Student: The target is an alpha/beta domain hydrolase from Abiotrophia, and the design is a 72-residue minibinder.

Target: MNLRGEDGQVMLPIMKDNIRRVFPMNLMKKLVPLLGGRHQLGLPGIRHYLAWRYPQVNSDLRFRGWMTDILVDFKKPEDLKAYNQTGLTTFLVPLPQDPDLVIEEVKIPSSQNPDLSVLIYRSKQTRPQATGLLWLHGGGYALGHPRLELPFIRQFVLETNTVVLAPDYRLSAQEPYPAALEDAYASLVWLKEEAEHLGVNPDQLFVGGPSAGGGLTIATVLYARDRNQVQVAFHMPIYPMIDDHLSTESMKGNREMIWNEIKNRAGWQLYLGDLYGSEEVPIYAAPYRALDLSGMPPAYTHVGDLDPFLDETLDYMKRLQAVGVAAKYRVYPGAYHGYEAFDCPLTRQTMADWLAAYKEAVAQYFAPQKES

Starting binder: YGEGLDELSDPEQVLMLGAAIAYAVQNTDDEDLKQEIYDVLVDNRENKRDELPELLQNMVRFLILKMEIAAQ

Folding the sequences together gives this model.
Amino acid sequence: MNLRGEDGQVMLPIMKDNIRRVFPMNLMKKLVPLLGGRHQLGLPGIRHYLAWRYPQVNSDLRFRGWMTDILVDFKKPEDLKAYNQTGLTTFLVPLPQDPDLVIEEVKIPSSQNPDLSVLIYRSKQTRPQATGLLWLHGGGYALGHPRLELPFIRQFVLETNTVVLAPDYRLSAQEPYPAALEDAYASLVWLKEEAEHLGVNPDQLFVGGPSAGGGLTIATVLYARDRNQVQVAFHMPIYPMIDDHLSTESMKGNREMIWNEIKNRAGWQLYLGDLYGSEEVPIYAAPYRALDLSGMPPAYTHVGDLDPFLDETLDYMKRLQAVGVAAKYRVYPGAYHGYEAFDCPLTRQTMADWLAAYKEAVAQYFAPQKES
Amino acid sequence: YGEGLDELSDPEQVLMLGAAIAYAVQNTDDEDLKQEIYDVLVDNRENKRDELPELLQNMVRFLILKMEIAAQ
């Protein structure tokens, strides 16, 4: 309608029948003035406000970031615990369905965690001698689940011969450092040991993940290097969370959407527990502290220029280059932290560039395992 | 711009409406309205749970918990 003979009366144009089943019309009429607030914002007004408030953010990302920040709003470690205890952020986004994927959940052995489970992703077309990718999910070390990572990794599984192993590692809300690292490393060891069973080439093991999973990526690879137990051929620490001092210019005073200095401090406080603020923080908890990066495998990353992790990401990659490690990176203007979760031209370009870099890595990076 | 609210997928529209409700609740002093919203959400969880798509069920649960956390 025309609204059943009432001229121009349009409830929010985004209302669908399913939404109306939850929020009856009489309640929505009371809410509409509040949604416009003291600023009298309709949908065009919200777009104008966001363009005024976030002029540097890519226009396709402004509204999505705003919605996410309203839903997931925390400032302190106890807020992260509350969200973690409810499973709230795990259930907001339904797990995507893809008829070409096979996803299995298995428990794997770990002396530190008898309940350690992993998701194994492969395609129906997966061939022997696949690349083995350990994928470590994001979420500030405190939130998240591997089931939410499919948008990041699906292209690797479907467009290359890759098997992905994604652990449901212990979160900092229950157990601080080193619980997450123990689970990540146990999963890497298992990936090596079970490579033949999984159809994986044991000489081509990759590790990757975004955000805190990027931090765990670097930590896991450092730990593997220092133990000389698993040879990792390539790593993809994507906008990694690695600097517990929050020391960089991109982090200081950052109030950007999705993740910023305030949220980052809360995440570090929870992950480090009693170690927070001490000089005794190990490099495996906060990899920015690692001084010797010799012997690290080749790397790829991307990061938005509005991401609080911009500088620590670029510094890590440049330090790899300084010791002769092949380390490539791309910076995307107008993007905040985690932006590729939202489908738009910028994120499609990000994912296409990433897939190209990944295909190059599959073709050229191998690390023969050493027999024990 | 071209990615406005009326161009969002069905899942994004549910998330947007949930965010709008949460925003309105956070910015009103009308306690009777907050209680009415809460009662509607609880009724959906208790009496309509299996009739709603999974995303809407998750949003209802999320909004209830968010309001309960804020009340502490």

Where is the site?

Tutor: On a mostly helical, largely hydrophobic surface with adjoining loops. All structures and binding effects here are a model's predictions, plausible but unmeasured.

Student: Binder G4 grazes target R47, while N44 and K66 hydrogen-bond to the target backbone at V22 and I70, respectively. How does G4->I + N44->L + K66->Y change affinity?

Tutor: It is predicted to lower it, so the start remains our template, the best design so far. No reliable pose emerges. Losing those hydrogen bonds might hurt, but no single edit can be blamed.

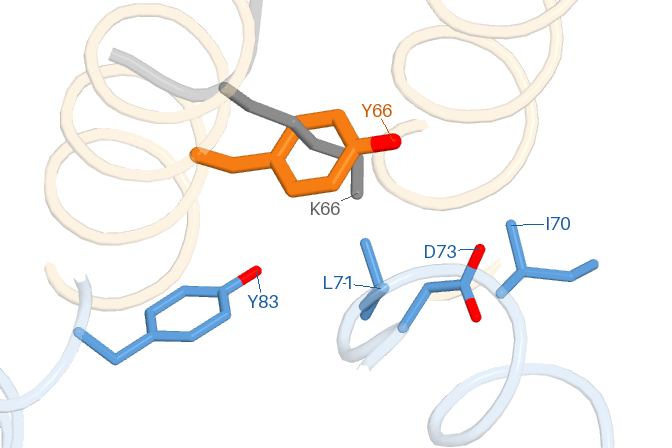
K66->Y near target I70, L71, D73 and Y83, with the old side chain gray, the new orange and target residues blue. The close-ups each come from a single predicted structure, whose polar contacts are dashed; some don't hold up in repeat predictions, and the text doesn't count them.

Student: Binder L41 rests on target F23, and M59 on target L71 and L92. In what direction, if any, would L41->M + M59->Y move binding?

Tutor: Downward, in the prediction. The binder cannot be placed with confidence, so contacts offer no explanation.

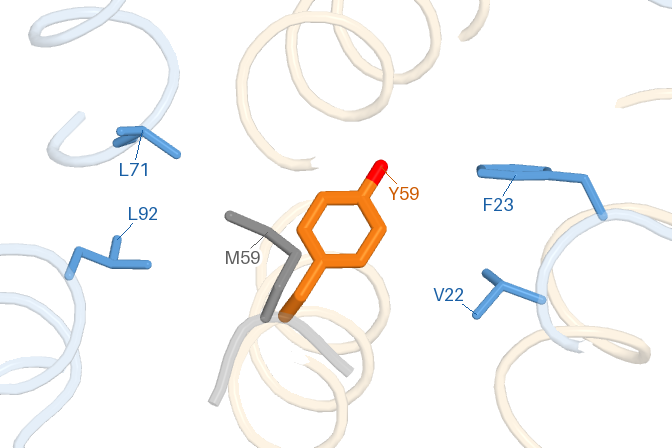
M59->Y with target V22, F23, L71 and L92.

Student: Binder Q13 brushes target I14, and L41 still meets target F23. Tell me whether Q13->K + L41->D affects binding.

Tutor: It seems to: predicted binding weakens, and the pose is uncertain. Aspartate may be poorly suited to a hydrophobic contact, since burying charge is costly.

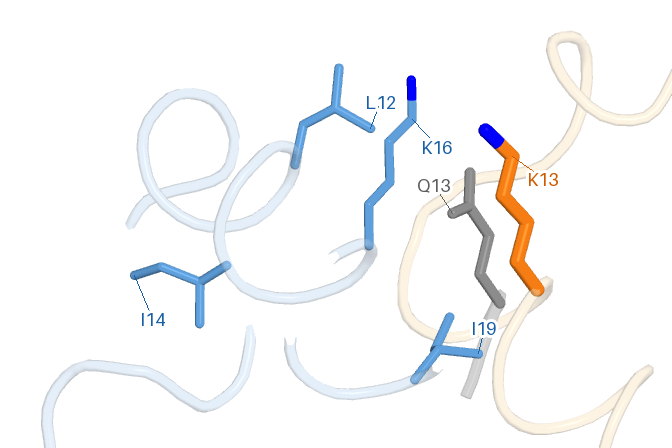
Q13->K with target L12, I14, K16 and I19.

Student: Binder L5 touches target I14 and L43, and R61 just reaches target T86. Is L5->I + R61->K favourable?

Tutor: Neutral, as modelled, so the template stays. I5 only skims target L43, and K61 finds no lasting partner. These conservative edits apparently disturb little that matters.

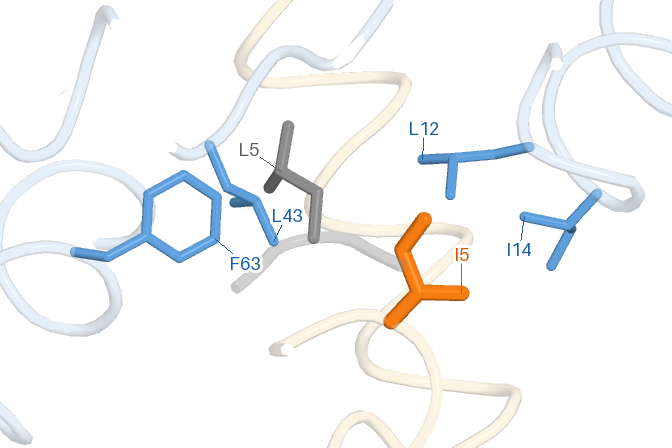
L5->I with target L12, I14, L43 and F63.

Student: Binder G4, in helix 1, grazes target R47, and M16, in helix 2, lies against target F63 and M67. Is binding preserved, improved or reduced following G4->I + M16->F?

Tutor: Improved, by prediction, and this becomes the template. I4 meets target L43, R47 and F63, while F16 keeps methionine's partners and adds target L43. Binder D6 gains a salt bridge to target K16. The larger hydrophobic side chains probably fill a shared patch, though their contributions can't be separated.

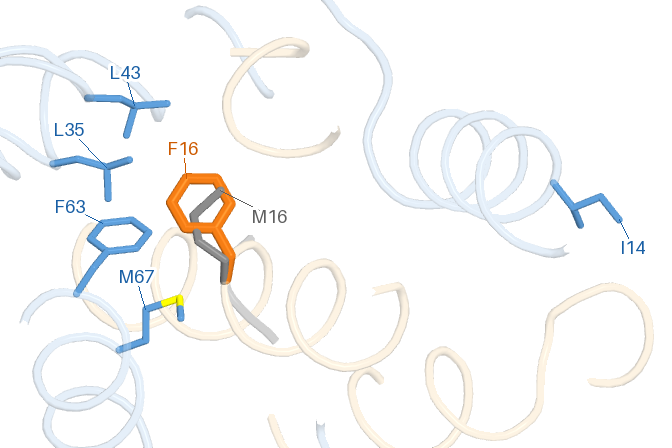
M16->F with target L43, F63 and M67.

Student: Binder Y23 now touches target L34, L35 and I70, and V40 touches target F23 and L27. Does the Y23->R + V40->H variant bind less well than the template?

Tutor: No, it is predicted to bind better, and both edits carry forward. R23 retains target L35 and I70. H40, in helix 3, lies against target V22, P24 and L27 and hydrogen-bonds to V22's backbone. Binder N27 gains a bond to target L34's backbone, though the D6 salt bridge goes. Combining packing with backbone hydrogen bonds may explain the gain.

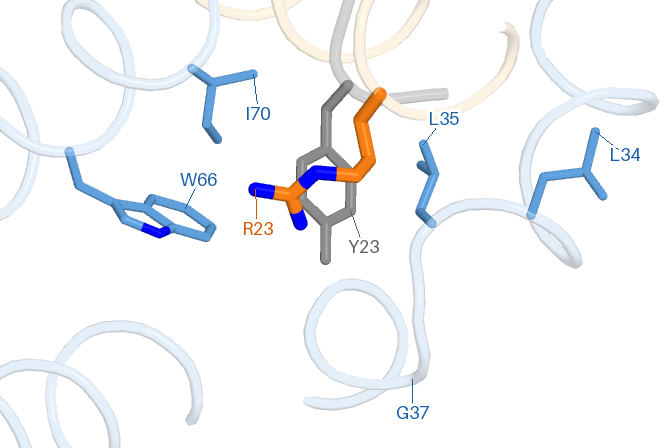
Y23->R with target L34, L35, W66 and I70.

Student: Binder N44 sits on target V22, L56 among target M15, N18, I19 and V22, and N58 on target F91. How does N44->L + L56->Y + N58->H change affinity?

Tutor: Expected affinity falls. L44 touches target R21 and V22, but Y56 loses target M15 and I19, and H58 hardly reaches target F91. Tyrosine may fit leucine's niche poorly, though any of the edits could contribute.

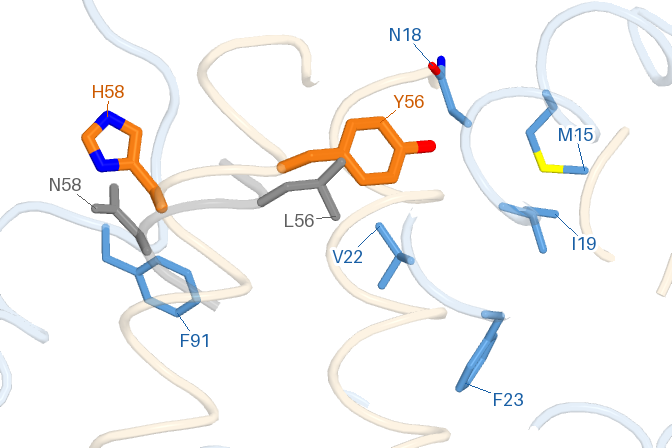
L56->Y + N58->H with target M15, N18, I19, V22 and F91.

Student: In helix 2, binder A20 contacts target L35, and A22 lightly touches target L71. Which way, if any, would A20->R + A22->K move binding?

Tutor: Sharply downward, in the model, with no dependable pose. Long, charged side chains may not fit where this helix approaches the target's leucines.

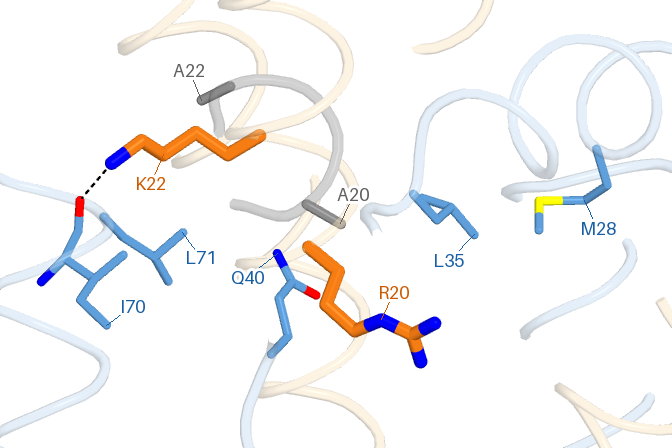
A20->R + A22->K with target L35, Q40, I70 and L71.

Student: Binder R23 leans on target L35 and I70, and N44 on target V22. Tell me whether R23->Y + N44->L affects binding.

Tutor: It seems to: computed binding weakens. Both positions keep those partners, so their own contacts don't explain it. Losses elsewhere might, including binder N27's bond to target L34 and binder I21's contact with target M28.

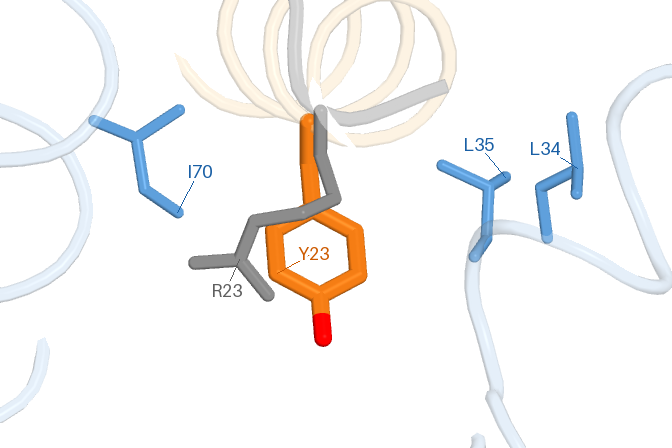
R23->Y with target L34, L35 and I70.

Student: Binder Y1 touches target K29 and V32, E51 forms a salt bridge with target R21, and K66 now hydrogen-bonds to target Y83. Is Y1->F + E51->K + K66->R favourable?

Tutor: Yes, it is predicted to be, and it becomes the template. F1 nestles against target M25, M28, V32 and L35. R66, in helix 4, bonds to the backbone of target I70 and L71, while K51 has no stable partner. Dropping tyrosine's hydroxyl may suit that greasy patch, and arginine can donate to neighbouring carbonyls, but neither effect is isolated.

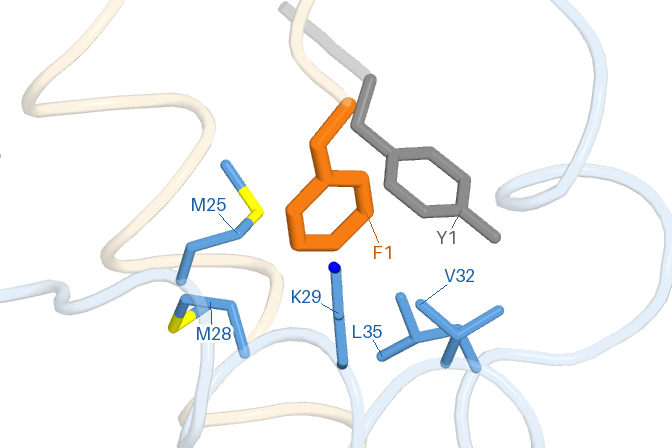
Y1->F with target M25, M28, K29, V32 and L35.

Student: Binder P11 rests on target P94, A24 on target L31 and L34, and Q26 grazes target D73. Is binding preserved, improved or reduced following P11->R + A24->T + Q26->E?

Tutor: Greatly reduced, by prediction. R11 loses target P94 and only brushes target L92, T24 keeps alanine's partners, and E26 sits close to target D73. Repulsion between those acids and the lost proline contact are plausible causes.

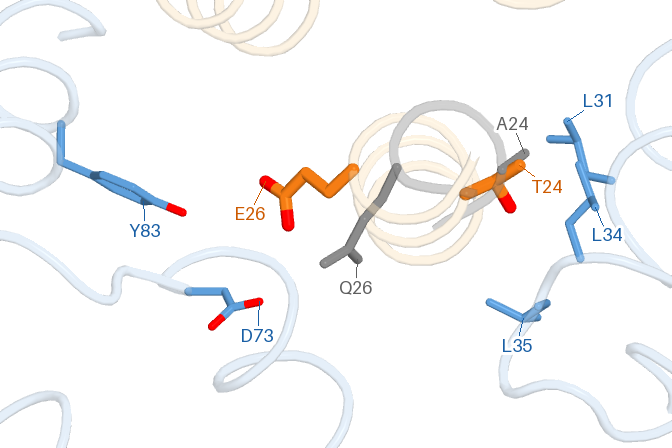
A24->T + Q26->E with target L31, L34 and D73.

Student: Binder L15 contacts target R64 and M67, R61 skims target L88, and R66 bonds to the backbone of target I70 and L71. Does the L15->M + R61->I + R66->W variant bind less well than the template?

Tutor: Yes, far less well, as modelled. There is no trustworthy pose, but tryptophan probably cannot reproduce arginine's hydrogen bonding.

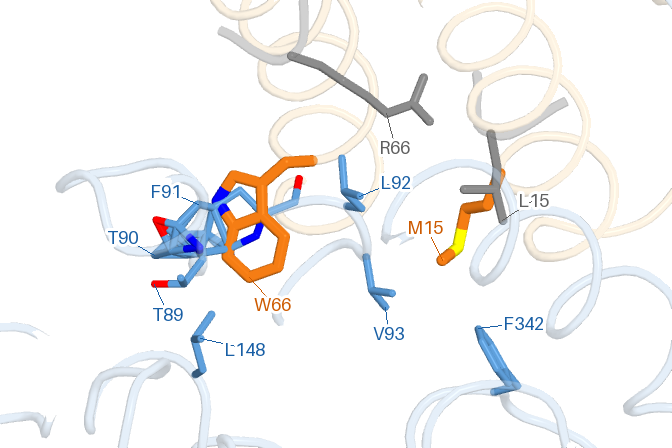
R66->W + L15->M, with the variant overlaid on the template's pose, alongside target T89, T90, F91, L92 and V93.

Student: Binder P11 still meets target P94, and A20 meets target L35. How does P11->R + A20->R change affinity?

Tutor: Predicted affinity drops steeply. R11 bonds to the backbone of target F91, and R20 to target Q40 and the backbone of target L35 and L41. However, the binder shifts, and its F1 loses target M25, M28 and V32. Accommodating the arginines seemingly costs more than the new bonds repay.

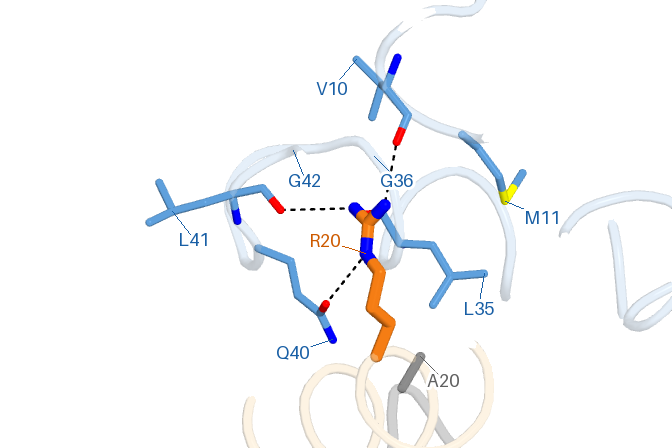
A20->R with target L35, Q40 and L41.

Student: Which design is best overall?

Tutor: The one carrying Y1->F + G4->I + M16->F + Y23->R + V40->H + E51->K + K66->R. It is predicted to bind far better than the start, with moderate confidence in its interface.

Final binder: FGEILDELSDPEQVLFLGAAIARAVQNTDDEDLKQEIYDHLVDNRENKRDKLPELLQNMVRFLILRMEIAAQ

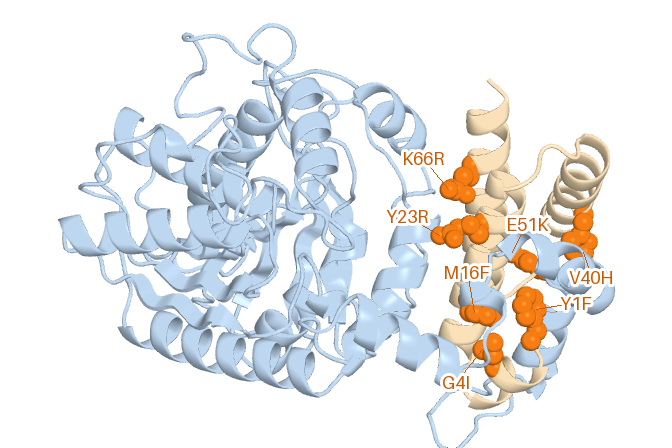
The final complex, with the target pale blue, the binder pale orange and side chains that differ from the start as orange spheres.

Student: What does this target want from a binder?

Tutor: The predictions favour broad hydrophobic coverage: binder F1 against target M25, M28 and V32, I4 and F16 across target L43, F63 and M67, and L56 beside target I19 and V22. Binder M59 and F62 cover target L71 and L92 in both the starting and final designs.

They also favour polar side chains that reach the target backbone, as H40 does at target R21 and V22, and R66 at target I70 and L71. Binder R23's long side chain appears to suit target L35 and I70.

They favour keeping binder A20 small and retaining P11 and N44. They disfavour variants with arginine at binder position 11 or 20, leucine at 44, aromatics at 56, 59 or 66, or an acid facing target F23 or D73. Because the edits come in groups, each of these preferences remains an inference.